# Tuning a minibinder against a Methylosinus DUF2293 protein

The target is a DUF2293 domain-containing protein from Methylosinus, or possibly one domain of it: MADSTNLRSTDRSRFKIPQVLKHMRLHHPNCPSKHRGAIVARVAGRAWIEANIGKAVGITMDCYVRHTLTEYEGLLASGMNRDVARKMVKSKVDETIASWAPAPAS

The starting design is a 76-residue minibinder: MSEEEKRREAKKALKNIVKIAKKGGGFSEKTVDIMRSVIKFFRDIDIREILDEVAEEIEDESLKEEFRRIAEELLQ

The predicted pose of the binder on its target:
Amino acid sequence: MADSTNLRSTDRSRFKIPQVLKHMRLHHPNCPSKHRGAIVARVAGRAWIEANIGKAVGITMDCYVRHTLTEYEGLLASGMNRDVARKMVKSKVDETIASWAPAPAS
Amino acid sequence: MSEEEKRREAKKALKNIVKIAKKGGGFSEKTVDIMRSVIKFFRDIDIREILDEVAEEIEDESLKEEFRRIAEELLQ
């Protein structure tokens, strides 16, 4: 009993808080608990189109770090072009997220 | 970005940073951090020339001097 409208109406994914938290602890264990809690809540609080949990966490973490942990909002407030502002903070976003990755296994 | 585009964007950003500082009665730590990011990002052009151009456009002498002092600190 396949219905094409069911496929379109069910192509969104939701991720539950414990599921997202497990993903964060496995892949981003050094993320401070304050930031982890905020990121987990944002991922779990919305439906995701064509995204697995890794993509949803990655997108959310990137956005969270850029808007909360860099000068990005201040650059926009100063009238900076959006694309330039994103480029200006890109390395800080990437370095911050990378700093949350697990230590190399011995 | 071409060098001309980089110079235009850098000058625009620095002029807006000065405007923010003027409204705020000086350069806050947040504003200095923004200025640091601009200078760092555009260091592959003659950012000293851009800083001098922006400083010369500042009418308020106290604000101009504060801008020049911060720029010198950030260029080190």

The site comprises the target's G74, L75, A77, S78, V84, K87 and M88 in helices, and E71, G79, M80 and N81 in loops. Structures and outcomes are computed rather than measured, so binding changes reflect how a model rates each variant's interface.

Each trial makes one swap in the binder and compares it with the reference, the best design so far. The first reference is the starting design, which the model cannot place reliably on the target.

## Trial 1

N16, in the binder's first helix, has no dependable contacts. What does the shorter polar side chain of N16->S do?

The variant performs about level with the reference in silico. Its placement is still uncertain, and N16 stays.

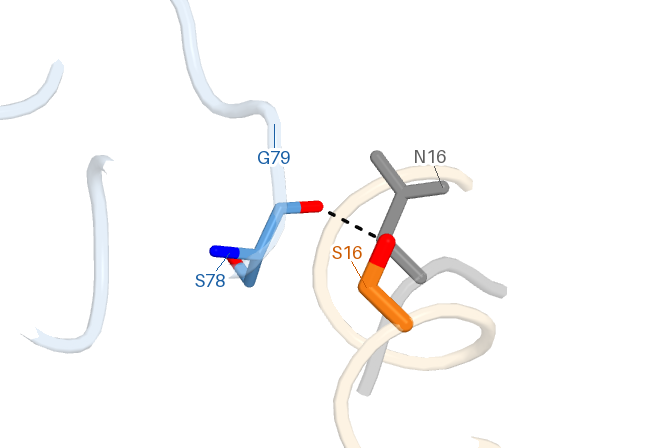
N16->S beside the target's S78 and G79, with the old side chain gray, the new one orange and target residues blue. The close-ups each come from a single predicted structure, whose polar contacts are dashed; the discussion ignores those that don't recur across predictions.

## Trial 2

I34, in the binder's second helix, also lacks known partners. How does an acid fare here, through I34->E?

It underperforms in silico and is dropped. Neither design docks convincingly, so contacts cannot explain the loss.

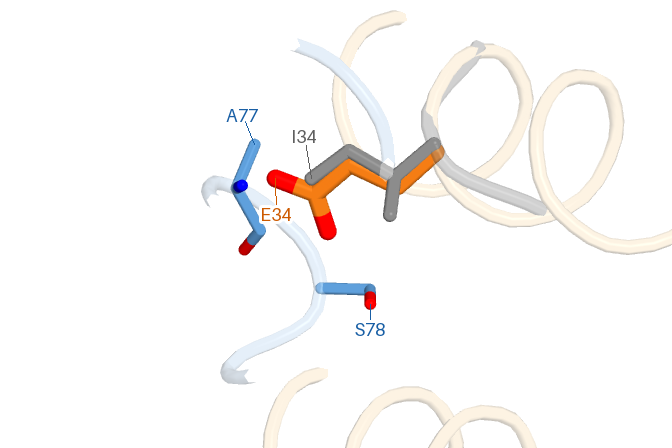
I34->E, with the designs superimposed, near the target's A77 and S78.

## Trial 3

The binder's neighboring D33 has no established contacts either. What happens when D33->A removes its charge?

Little changes in silico. The binding mode remains unresolved, and D33 is kept.

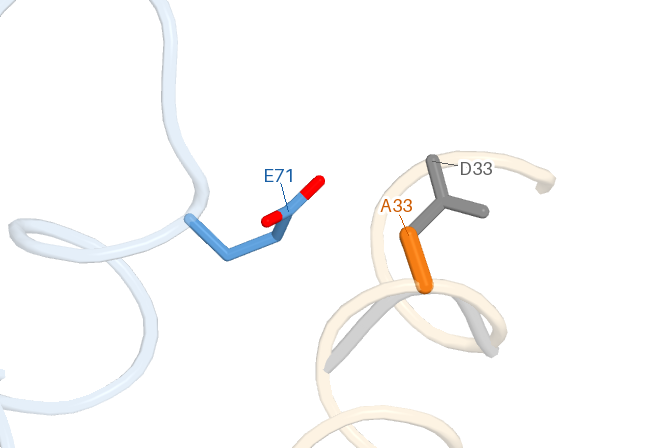
D33->A near the target's E71.

## Trial 4

A13 sits in the binder's first helix, with no assignable partner. Does the hydroxyl added by A13->S matter?

This swap outperforms the reference in silico and is carried forward. The binder now takes a credible pose, with S13 hydrogen-bonded to the target's S78. That small polar contact probably helps locate the helix.

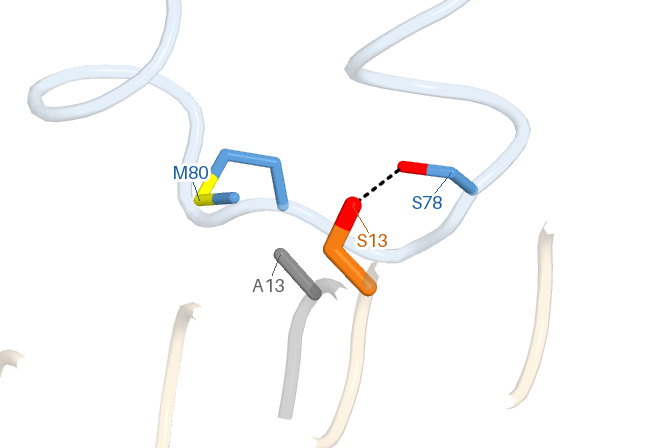
A13->S with the target's S78 and M80.

## Trial 5

The binder's S13 hydrogen-bonds to the target's S78. What comes of S13->H, another side chain capable of hydrogen bonding?

The variant underperforms by a wide margin in silico, so S13 stays. The pose becomes uncertain again, perhaps because the ring needs more room than serine.

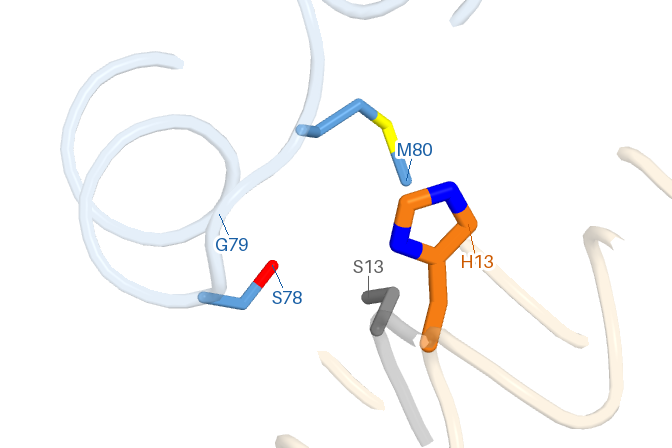
S13->H with the target's S78, G79 and M80.

## Trial 6

In the reference, the binder's D33 lies near the target's E71, and both are acidic. What does reversing the charge with D33->K do?

The two designs are about even in silico, and D33 remains. K33 only grazes E71 and forms no salt bridge, which suggests that charge here matters little.

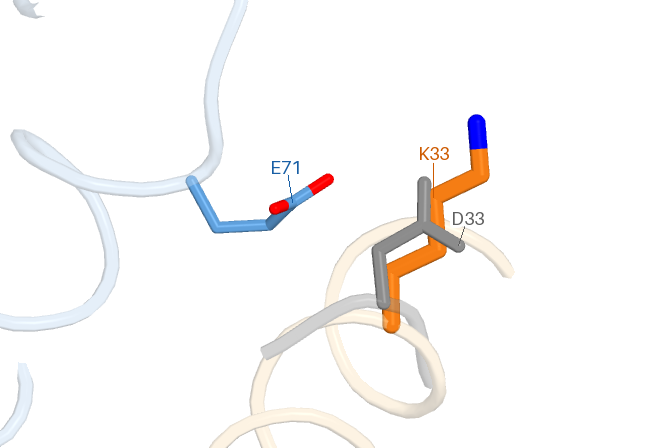
D33->K with the target's E71.

## Trial 7

The binder's I34 now rests against the target's G74 and L75. How does the smaller, more polar residue of I34->T compare?

Threonine outperforms isoleucine in silico and joins the reference. It keeps the same partners, although the binder's V38 loses contact with the target's M88. The contacts offer no clear explanation, but a shorter side chain may fit better against the helix backbone exposed at glycine.

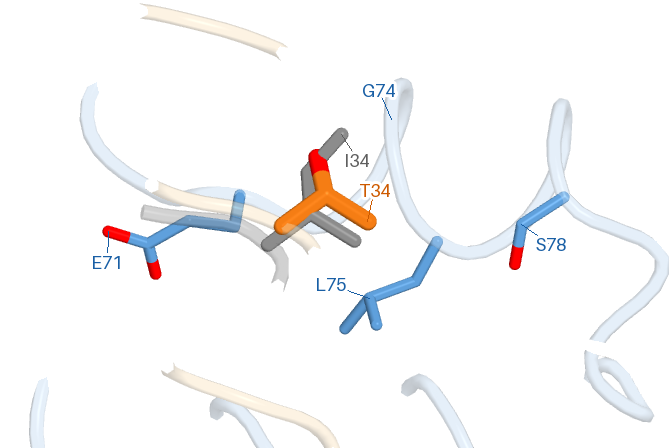
I34->T with the target's E71, G74, L75 and S78.

## Trial 8

E9, in the binder's first helix, lies against the target's M80 and hydrogen-bonds to the backbone of N81. What follows from E9->R?

The swap outperforms the reference in silico and is retained. R9 packs against the target's N81 and V84. Elsewhere, the binder's D33 settles against the target's E71, while its K12 loses a hydrogen bond to the target's G79 backbone. Arginine forms no salt bridge, so its reach may matter more than its charge.

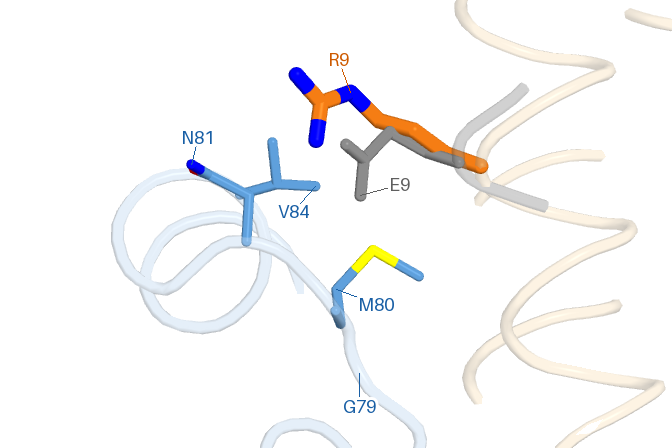
E9->R with the target's G79, M80, N81 and V84.

## Trial 9

S37, in the binder's second helix, hydrogen-bonds to the target's E71 and touches L75. What does the aromatic ring of S37->F bring?

In silico it underperforms badly and is discarded. F37 reaches the target's E71, L75, M88 and V89, but the hydrogen bond goes, and the binder's R9 leaves the target's N81. The ring may be too bulky to fit without disturbing the interface.

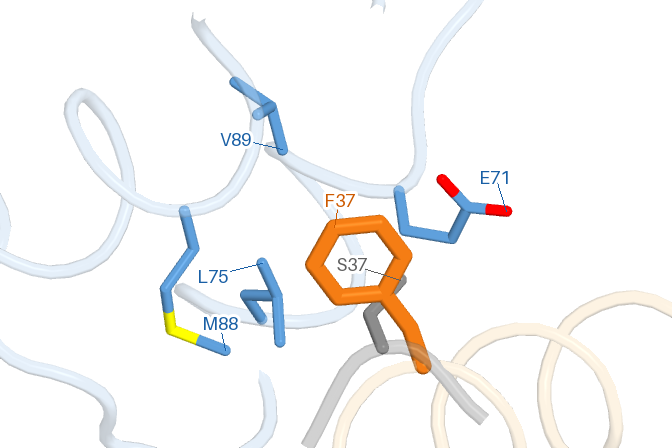
S37->F with the target's E71, L75, M88 and V89.

## Trial 10

The binder's S37 still bonds to the target's E71 and touches L75. How does a compact hydrophobic swap, S37->V, fare?

It strongly outperforms the reference in silico and takes its place. V37 gives up the hydrogen bond and nestles against the target's E71, L75 and M88. Valine probably fills a shallow, mostly nonpolar space that serine underfills and phenylalanine crowds.

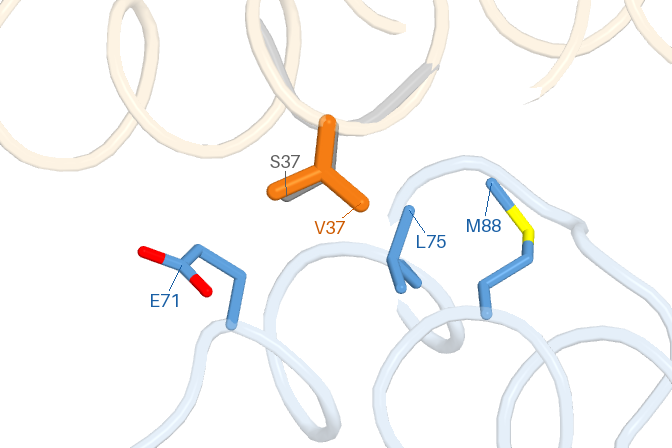
S37->V with the target's E71, L75 and M88.

## Trial 11

F41, one turn further along the binder's second helix, leans on the target's M88. What happens with F41->L, hydrophobic but not aromatic?

Leucine underperforms sharply in silico, and F41 is kept. The model can no longer place the binder reliably. Methionine often packs well against aromatic faces, which leucine cannot supply.

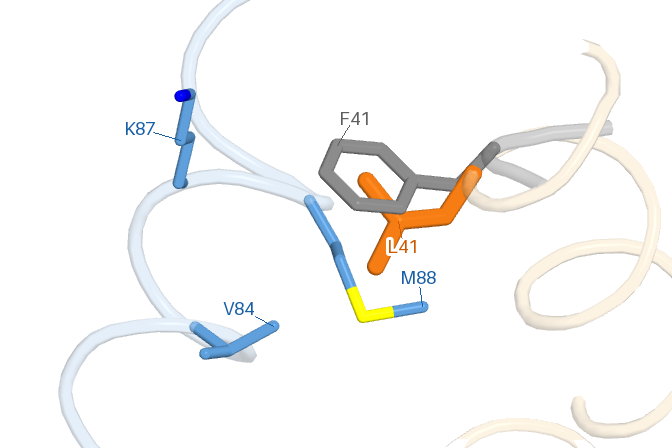
F41->L, with the designs superimposed, near the target's V84, K87 and M88.

## Trial 12

K12, in the binder's first helix, only brushes the target's S78 and G79. Does the charge reversal K12->E register?

The result is essentially a tie in silico, leaving K12 in place. E12 just skims the target's S78, so this position seems peripheral.

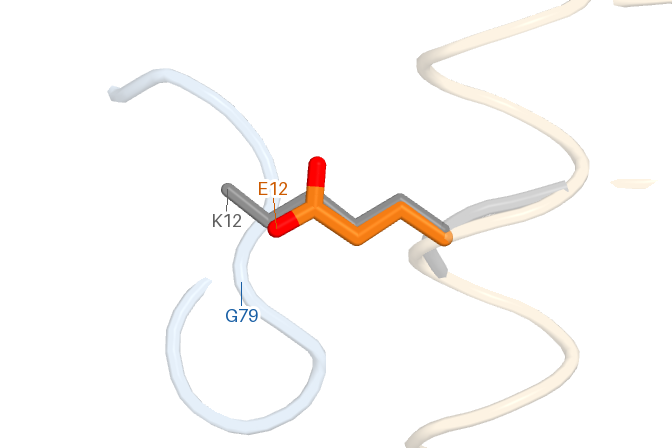
K12->E with the target's G79.

## Trial 13

I20, later in the same binder helix, contacts the target's A77. What does the more flexible side chain of I20->M change?

The variant roughly matches the reference in silico and is not adopted. M20 also sits on A77, and either nonpolar shape appears sufficient to cover that small residue.

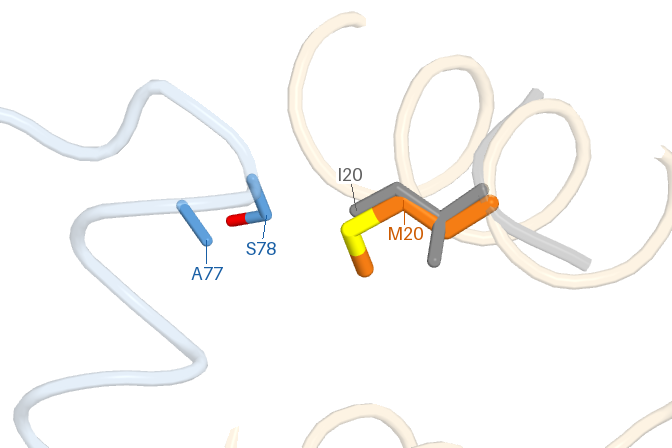
I20->M with the target's A77 and S78.

## Trial 14

The binder's F41 rests on the target's M88. What is the effect of adding a ring hydroxyl with F41->Y?

Tyrosine performs much like phenylalanine in silico, so the reference stands. Y41 preserves the M88 contact. Together with the leucine result, this points to the aromatic ring as the useful feature.

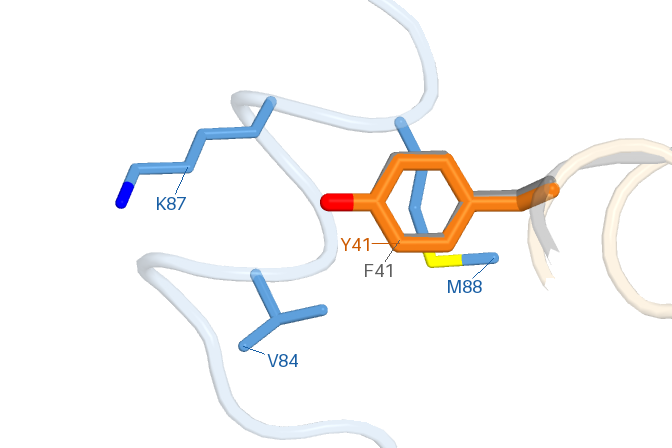
F41->Y with the target's V84, K87 and M88.

## Trial 15

The binder's V37 packs against the target's E71, L75 and M88. How does V37->K do, putting a positive charge near that glutamate?

It underperforms heavily in silico, and V37 stays. K37 forms a salt bridge with E71 and still touches M88, but loses L75 as the pose shifts. The binder's R9 gains packing and a salt bridge with the target's D83, and the binder's M1 moves from the target's V84 to K87. Meanwhile, the binder's S13 and N16 lose their hydrogen bonds to the target's S78. The new charge pairs apparently cannot make up for the disrupted fit.

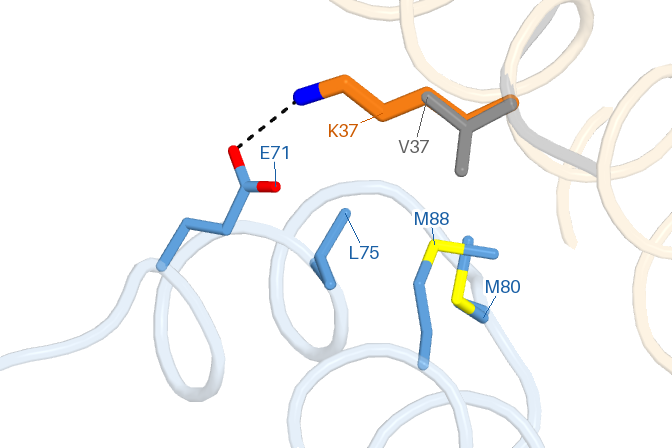
V37->K, with the designs superimposed, near the target's E71, L75, M80 and M88.

## Trial 16

The binder's T34 sits against the target's G74 and L75. What does the larger, nonpolar residue of T34->L do there?

The swap underperforms in silico and is set aside. L34 adds contact with the target's E71, and the binder's F41 reaches the target's V84. However, the binder's I17 and I20 come away from the target's S78 and A77, respectively. Extra bulk may be easing the first helix off the surface.

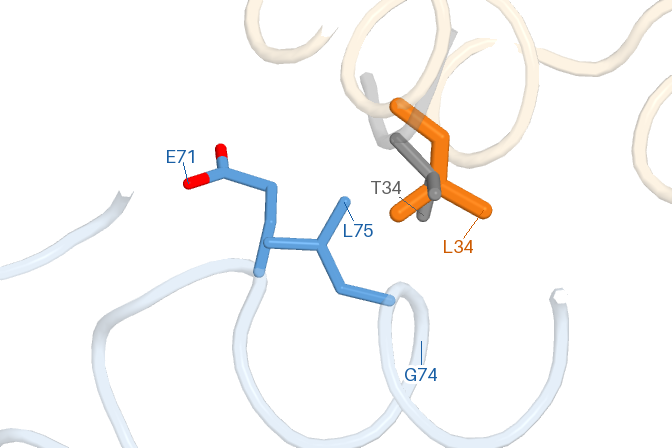
T34->L with the target's E71, G74 and L75.

## Trial 17

With the binder's T34 still on the target's G74 and L75, what happens when T34->Q supplies a longer polar side chain?

Glutamine underperforms severely in silico and leaves no trustworthy pose, so T34 remains. Since isoleucine and leucine also trail threonine, small size seems a likelier explanation for its advantage than polarity alone.

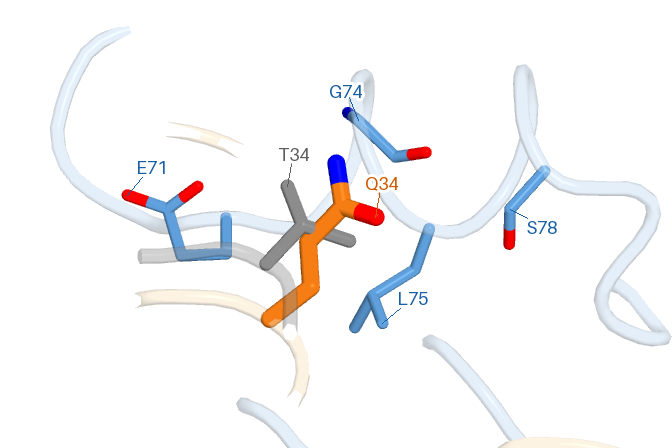
T34->Q with the target's E71, G74, L75 and S78.

## Trial 18

F42, in the binder's second helix, lies against the target's M80. How does the flexible, charged residue of F42->K fare?

This variant greatly underperforms the reference in silico and is not kept. Its placement is uncertain. Lysine probably makes a poor cover for methionine, though the ring could also be supporting the binder's own fold.

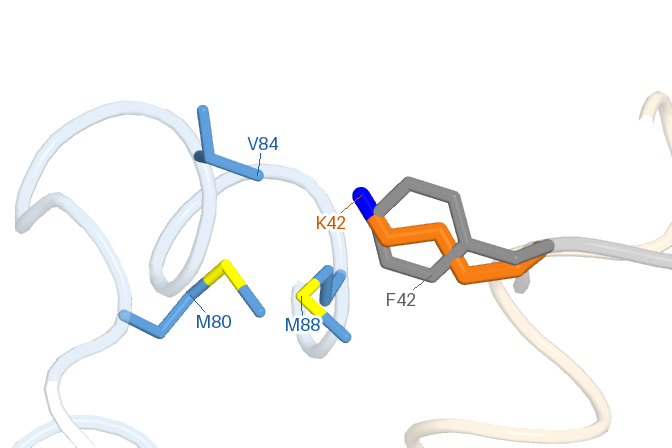
F42->K, with the designs superimposed, near the target's M80, V84 and M88.

## The resulting design

The best design carries E9->R/A13->S/I34->T/S37->V. It far outperforms the start in silico and has a confidently predicted interface.

Its sequence is: MSEEEKRRRAKKSLKNIVKIAKKGGGFSEKTVDTMRVVIKFFRDIDIREILDEVAEEIEDESLKEEFRRIAEELLQ

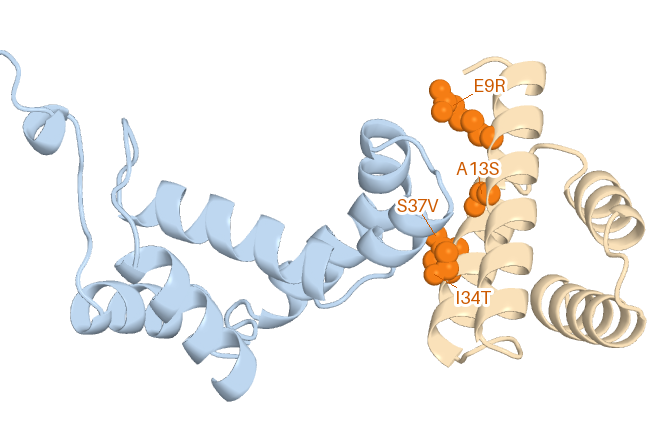
The final complex, with the target pale blue, the binder pale orange and side chains that differ from the start as orange spheres.

## What this target wants from a binder

On the binder's first helix, the predictions favor a small hydrogen-bonding residue at position 13, facing the target's S78, and arginine over glutamate at 9, against the target's N81 and V84. The binder's N16 and I17 also meet S78, while isoleucine or methionine at 20 covers the target's A77.

On the second helix, they favor compact, beta-branched residues: threonine at 34 against the target's G74 and L75, and valine at 37 against its E71, L75 and M88. The target's methionines appear to suit aromatic partners, with phenylalanine or tyrosine at binder position 41 for M88 and phenylalanine at 42 for M80.

The predictions disfavor larger side chains at binder positions 13, 34 and 37, and loss of the rings at 41 or 42. Charge reversals at 12 and 33 make little difference, and a salt bridge to the target's E71 is not expected to improve binding when it costs the close fit at 37.